Client: The target is a putative adenine methylase. Where does my 90-residue minibinder sit on it?

Target: MSGKYRLIYADPPWSYRDKANDGSRGACHKYPVMTLQDICRLPVWSLADPESCLLAMWWVPTQPMEALKVVEAWGFRLMTMKGFTWHKTNRRKGNSAIGMGHMTRANSEDCLFAVKGRLPERMDASICQHVSAPRMEHSAKPQIIRDSLVRLIGDVPRIELFARTADQGWDSWGNELDTSVHLASGEFYPVNKRSAA

Starting binder: DDVDVELRLSTLTQPSVPPYTDAQLELAARKLRRIARKHGFDRVRGSIIPFDDGSFFVHAILTATDTGETNSLGVFIPVTVTQADLDAAA

Predicted structure:
């Protein structure tokens, strides 16, 4: 098979489109600036098992069309924009962590599901989409989501893209980690030749 | 031509997109044919994913029609395409 991963988990560094916030407050604090075109050009399709792969990808509601373009550019079909919703809480008090938002105050983030090939078998039918978990340093996404993905899909080959930390049982790709795979931006070709040369 | 290429707009694109230049569409076709031919595929079906600046990305499925074997690739097409770009992709 040209790809091996049955589960891909990603938190792309979405560009600064929200003019209500200073551009310096965006997701680009510690990461290289990537345009939407740069994200789409990553050869994520070559990582995915062509028979079945779930993509779980964080997105921002000010850039919904951009998220959908990435899903299709990577060779996936959207299943739902709300695979998980993370209700953000404060570590000390456990109350809702309230941000600026747009008209209403922001206190959640969403992770979409998309699929390549056939839909993976659900190994745990008890996983709910709405998850309350505390905010962490450096805007890290909560560990319970990684753990829930493994419960949902099983102990399968899995990779986190744009990873900020290593996690046991996950391969990783990100600019601050030793990476498990090489993903070069730009145009990419099939990784396997068709039959013998 | 020995590789049959067909491109269509993504089902997720906005209803109205700018028209693409003949040079952009030709560059896309050349890049896809070159890769398909090199790897023994004779059919390419691609989805155009547009960007606001007039550039686009193509996610393509390559097929060898004699065996049914498939593979995938992606190519990026800039808004401005020069003759040198076309020549390099020939």
């Amino acid at each position: 098979m040209s790809g091996k991963y049955r589960l891909i988990y990603a938190d792309p560094p979405w560009s600064y489109r929200d003019k209500a916030n200073d551009g310096s407050r965006g997701a680009c604090h510690k990461y290289p600036v990537m345009t939407l075109q740069d994200i789409c050009r990553l050869p994520v399709w070559s990582l995915a098992d062509p028979e079945s792969c779930l993509l779980a990808m964080w997105w921002v509601p000010t850039q919904p069309m951009e998220a959908l373009k990435v899903v299709e550019a990577w060779g996936f079909r959207l299943m739902t924009m709300k695979g998980f919703t993370w209700h953000k809480t404060n570590r000390r008090k456990g109350n809702s962590a309230i941000g600026m938002g747009h008209m209403t105050r922001a206190n959640s983030e969403d992770c979409l599901f998309a699929v390549k090939g056939r839909l993976p078998e659900r190994m745990d039918a008890s996983i709910c989409q709405h998850v309350s978990a505390p905010r962490m340093e450096h805007s890290a996404k909560p560990q319970i989501i990684r753990d829930s993905l493994v419960r949902l899909i099983g102990d399968v080959p899995r990779i986190e893209l744009f990873a900020r930390t290593a996690d046991q049982g996950w391969d990783s790709w990100g600019n601050e980690l030793d990476t498990s795979v090489h993903l070069a931006s730009g145009e990419f070709y099939p990784v396997n030749k068709r039959s013998a040369a | 031509d020995d590789v049959d290429v067909e491109l269509r707009l993504s089902t997720l694109t906005q209803p109205s997109v700018p028209p693409y230049t003949d040079a952009q569409l030709e560059l896309a076709a050349r890049k896809l044919r070159r890769i398909a031919r090199k790897h023994g595929f004779d059919r390419v079906r691609g989805s155009i994913i547009p960007f606001d600046d007039g550039s686009f990305f193509v996610h393509a499925i390559l097929t060898a029609t004699d065996t049914g074997e498939t593979n995938s690739l992606g190519v990026f097409i800039p808004v401005t395409v020069t003759q040198a770009d076309l020549d390099a992709a020939a």

Consultant: It covers a mostly helical surface, including target L36, W45 and E72, and a loop from G186 to R194. All structures and binding outcomes here are computed, not measured.

Client: The first design is F41D/D53S. Both are in binder loops: F41 has no steady target contact, and D53 grazes target Q37.

Consultant: That is a large predicted loss. No reliable pose emerges, so contacts cannot explain it. The start remains the working design.

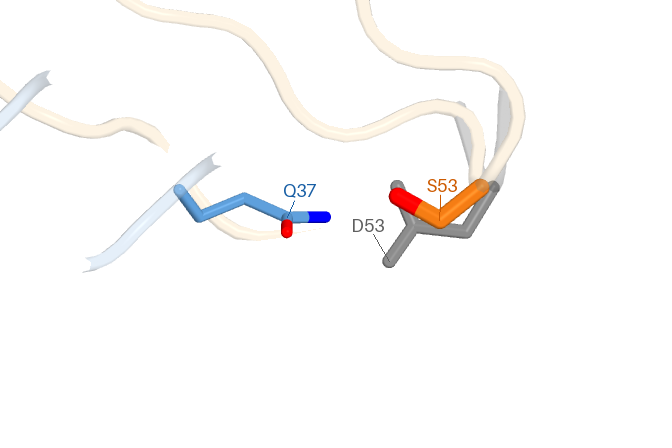
D53S near target Q37, overlaid on the earlier pose, with the old side chain gray, the new orange and target residues blue. In every panel, a dashed line is a polar contact in that particular model; the text goes by what most predictions agree on, which may be fewer bonds.

Client: What about F41D/G74Y? Binder G74, in strand 4, brushes target W45, E187 and F188.

Consultant: By the model, it is far less likely to bind. Its placement is uncertain; tyrosine may not fit, but F41D could also be responsible.

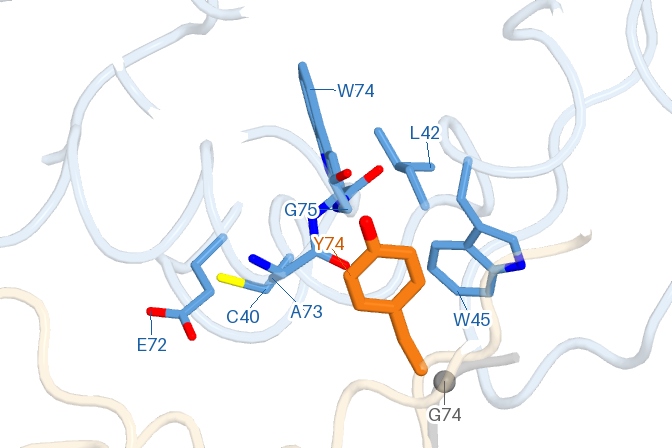
G74Y overlaid on the earlier pose, near target W45, E72 and A73.

Client: And F51W/F76N? Binder F51, in strand 2, rests against target L36, Q37 and C40, and F76, in strand 4, against Q37 and R41.

Consultant: The modelled interaction gets much weaker. Tryptophan keeps those neighbors and adds target K69, while asparagine retains only R41. Excess bulk at 51 or lost aromatic packing at 76 could explain it.

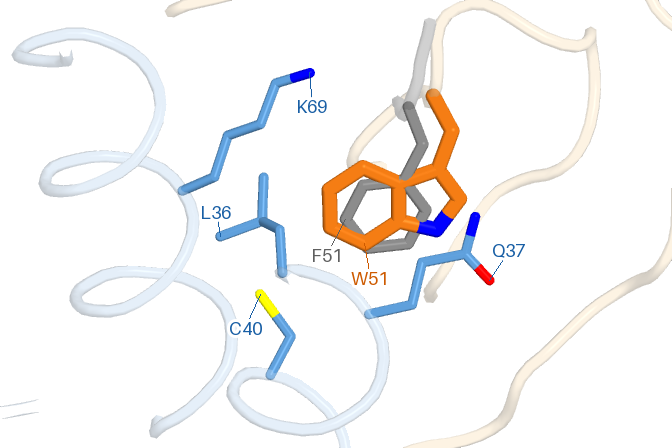
F51W with target L36, Q37, C40 and K69.

Client: How does I35W/G74H fare? Binder I35, in helix 1, has no steady partner, and G74 only skims the target.

Consultant: It is predicted to be very harmful. Without a dependable pose, neither enlargement can be singled out.

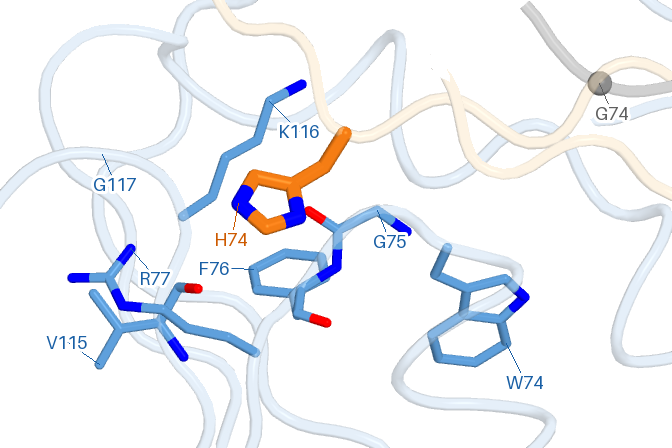
G74H overlaid on the earlier pose, near target W74, G75 and K116.

Client: What about S72E? That strand 4 serine touches target W45.

Consultant: This is a predicted gain, and it becomes the working design. Binder E72 keeps target W45, adds V191 and forms a salt bridge with K116. The longer, acidic side chain probably reaches a charge that serine cannot.

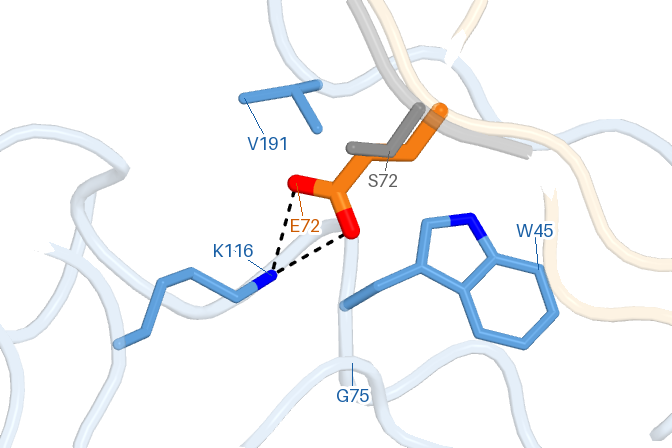
S72E with target W45, K116 and V191.

Client: Then D52A, where a loop aspartate grazes target K69?

Consultant: The modelled interaction gets weaker. Alanine makes no steady contact, so perhaps a loose attraction to the lysine is lost.

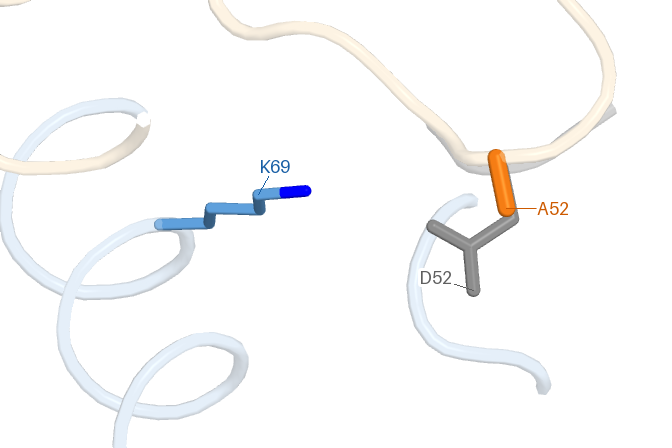
D52A beside target K69.

Client: And S47N/F51H, in strand 2? Binder S47 hydrogen-bonds to target E72, and F51 covers L36, Q37 and C40.

Consultant: The predicted loss is large. Asparagine keeps the hydrogen bond but not serine's packing, and histidine loses target C40. A more polar ring may suit that patch poorly, though either mutation could contribute.

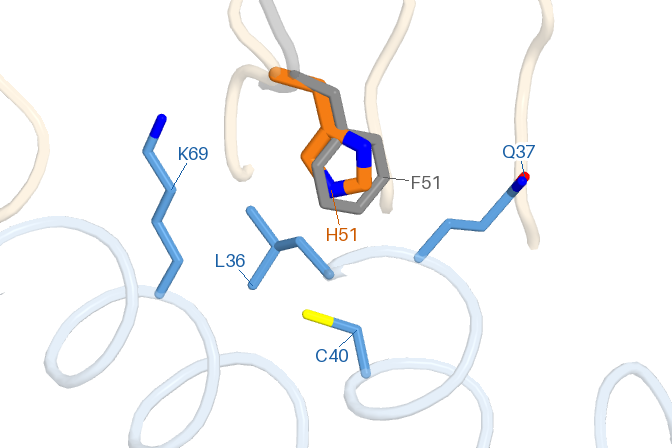
F51H with target L36, Q37 and C40.

Client: What of H59F/G74E? Binder H59, in strand 3, lies against target W45, A73 and G75. Binder G74 now shares a backbone hydrogen bond with target E187.

Consultant: Together they are predicted to be very harmful. The model settles on no trustworthy pose, leaving the cause open.

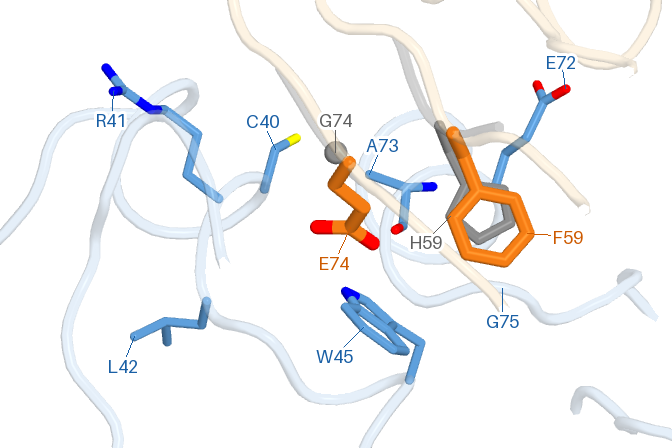
H59F/G74E with target W45, A73 and G75.

Client: How about L12Y/L73A? The binder's loop L12 touches target L68, and its strand 4 L73 touches F188.

Consultant: This design is more likely to bind, by the model, and both mutations join the working design. Tyrosine contacts target L68 and E72 and hydrogen-bonds to the L78 backbone; alanine still meets F188. Tyrosine's reach may help, but its effect is not isolated.

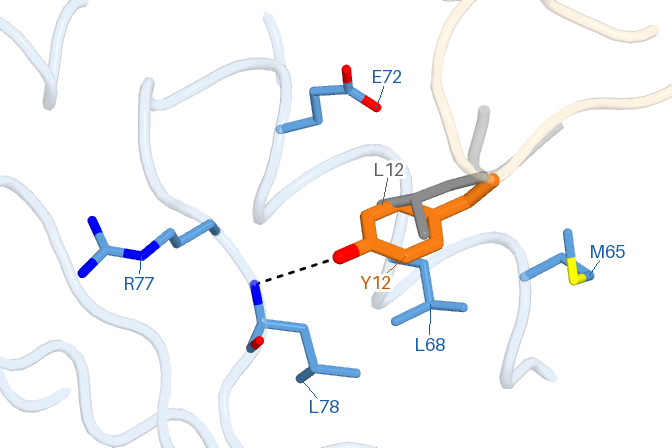
L12Y with target L68, E72 and L78.

Client: And E69V/T70E, in strand 4? Binder E69 currently leans on target K193, while T70 has no steady partner.

Consultant: The pair is predicted to be harmless, with no gain, so it is not kept. Valine meets target R194 and glutamate hydrogen-bonds to S195, apparently an even trade.

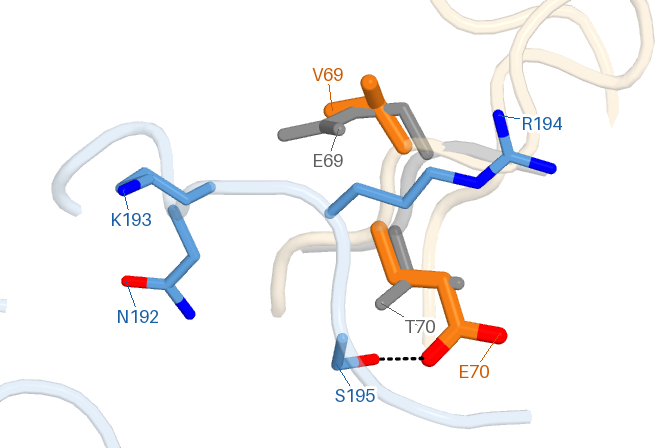
E69V/T70E with target K193, R194 and S195.

Client: What does F51E do, replacing the ring on target L36, Q37 and C40?

Consultant: It makes the modelled interaction much weaker. Glutamate keeps target Q37 and gains a salt bridge with R41, but leaves L36 and C40. The charge pair seemingly cannot replace hydrophobic packing.

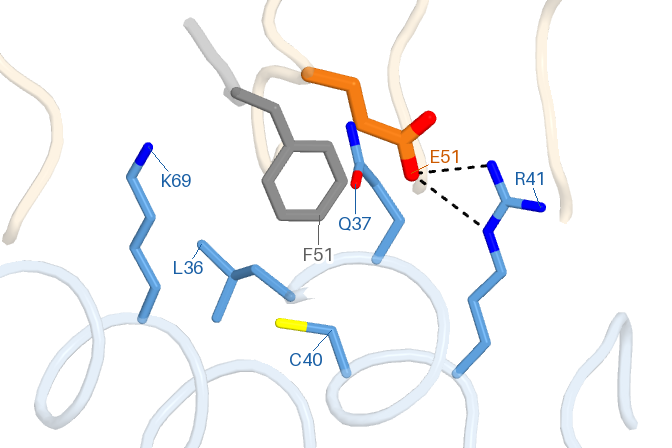
F51E with target L36, Q37, C40 and R41.

Client: And G74H alone, at the glycine whose backbone bonds to target E187?

Consultant: A large predicted loss follows. The backbone bond survives and histidine hydrogen-bonds to target W45, but binder H59 loses its contact with W45. That suggests a side chain here crowds its neighbors.

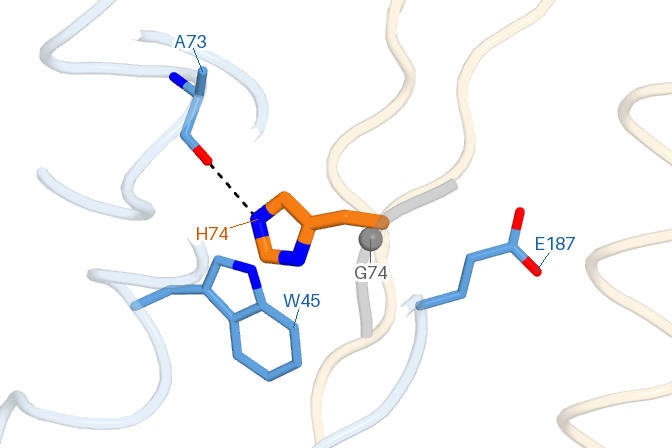
G74H with target W45, A73 and E187.

Client: What about S10K? This loop serine hydrogen-bonds to target E72.

Consultant: Predicted binding is about the same, and the working design stands. Lysine touches target E72 without the hydrogen bond or a salt bridge, so nearby opposite charges need not pair.

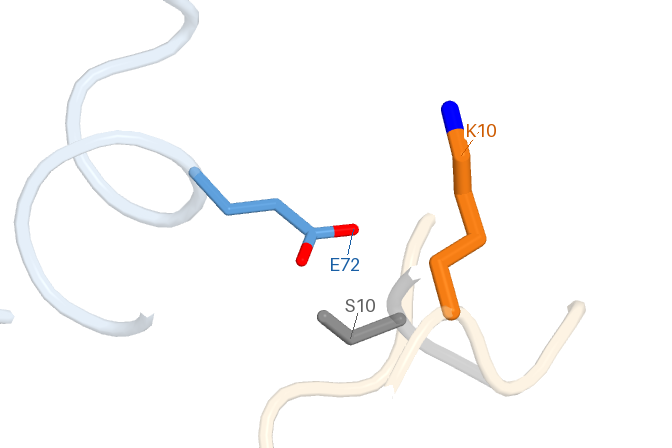
S10K beside target E72.

Client: And D53Y, at the loop aspartate that brushes target Q37?

Consultant: It is predicted to be harmful. Tyrosine finds no steady partner, and binder T11 and Y12 lose hydrogen bonds to the target. A small polar residue may suit this edge better.

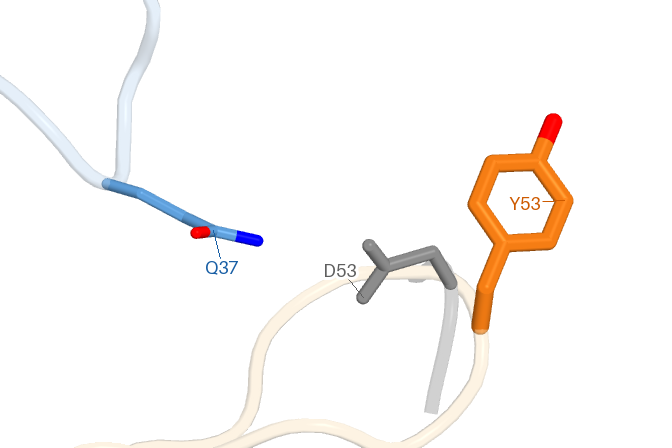
D53Y beside target Q37.

Client: How does V17D/A64D fare? Neither binder V17, in a loop, nor A64, in strand 3, steadily contacts the target.

Consultant: The modelled interaction gets stronger, and both enter the working design. D17 forms a salt bridge with target K69, and D64 with target R194. Charge complementarity probably helps, though their shares cannot be separated.

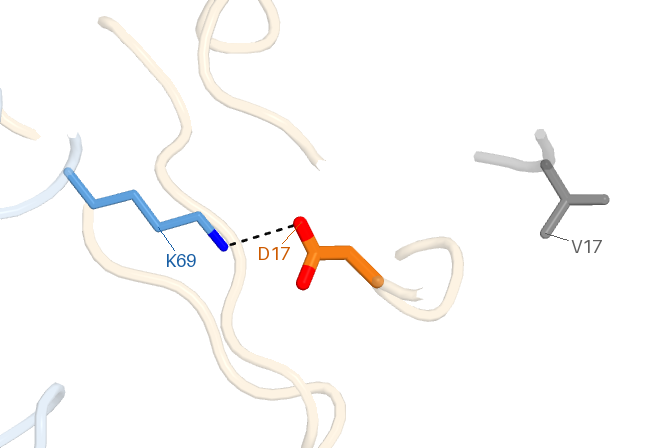
V17D beside target K69, with the old binder overlaid on the new pose.

Client: What about F57R? This strand 3 ring sits against target R41, W45 and A73.

Consultant: Binding becomes far less likely, by the model. Arginine keeps target W45 and hydrogen-bonds to the C40 and A73 backbones. Those bonds probably fail to repay the lost ring and a positive charge near target R41.

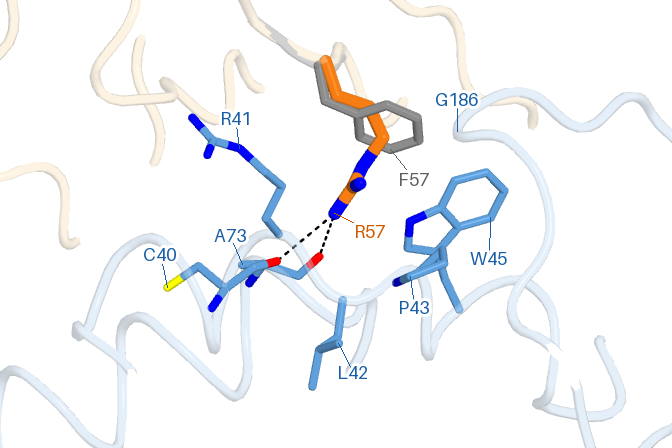
F57R with target C40, R41, W45 and A73, with the old binder overlaid on the new pose.

Client: And Y12F/K31R? Binder Y12 now touches target M65, L68 and E72; K31, in helix 1, forms a salt bridge with target E187.

Consultant: The modelled interaction is essentially unchanged, so neither is kept. Phenylalanine has the same neighbors and arginine preserves the bridge. The tyrosine hydroxyl looks dispensable, its bond to target L78 being already absent in the working design.

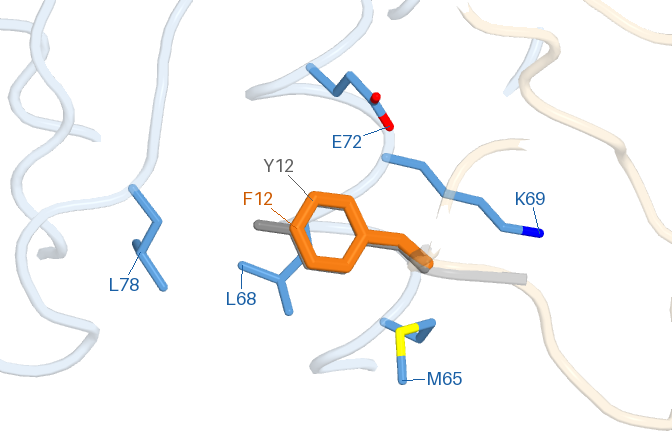
Y12F with target M65, L68 and E72.

Client: Which design is best overall?

Consultant: The one carrying L12Y/V17D/A64D/S72E/L73A, a large predicted gain over the start, with a confidently modelled interface.

Its sequence: DDVDVELRLSTYTQPSDPPYTDAQLELAARKLRRIARKHGFDRVRGSIIPFDDGSFFVHAILTDTDTGETNEAGVFIPVTVTQADLDAAA

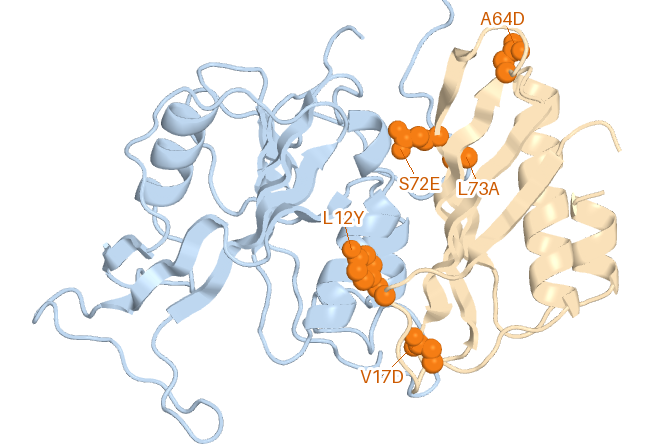
The final complex, with the target pale blue, the binder pale orange and side chains differing from the start as orange spheres.

Client: What does this target want from a binder?

Consultant: The predictions favor a hydrophobic center: binder F51 on target L36 and C40, and binder F57 on target W45 and A73. Binder I49 and H59 pack alongside, though neither is tested alone. At binder 12, either tyrosine or phenylalanine appears to suit target M65 and L68.

Around that center, they favor acidic side chains at binder 17, 64 and 72, facing target K69, R194 and K116 respectively, with the clearest evidence at 72. A basic residue at binder 31 pairs with target E187.

They also favor keeping glycine at binder 74 and the aspartates at 52 and 53. The changes to avoid are bulk at 74 and charges in place of the rings at 51 and 57, even when these bring new hydrogen bonds or salt bridges.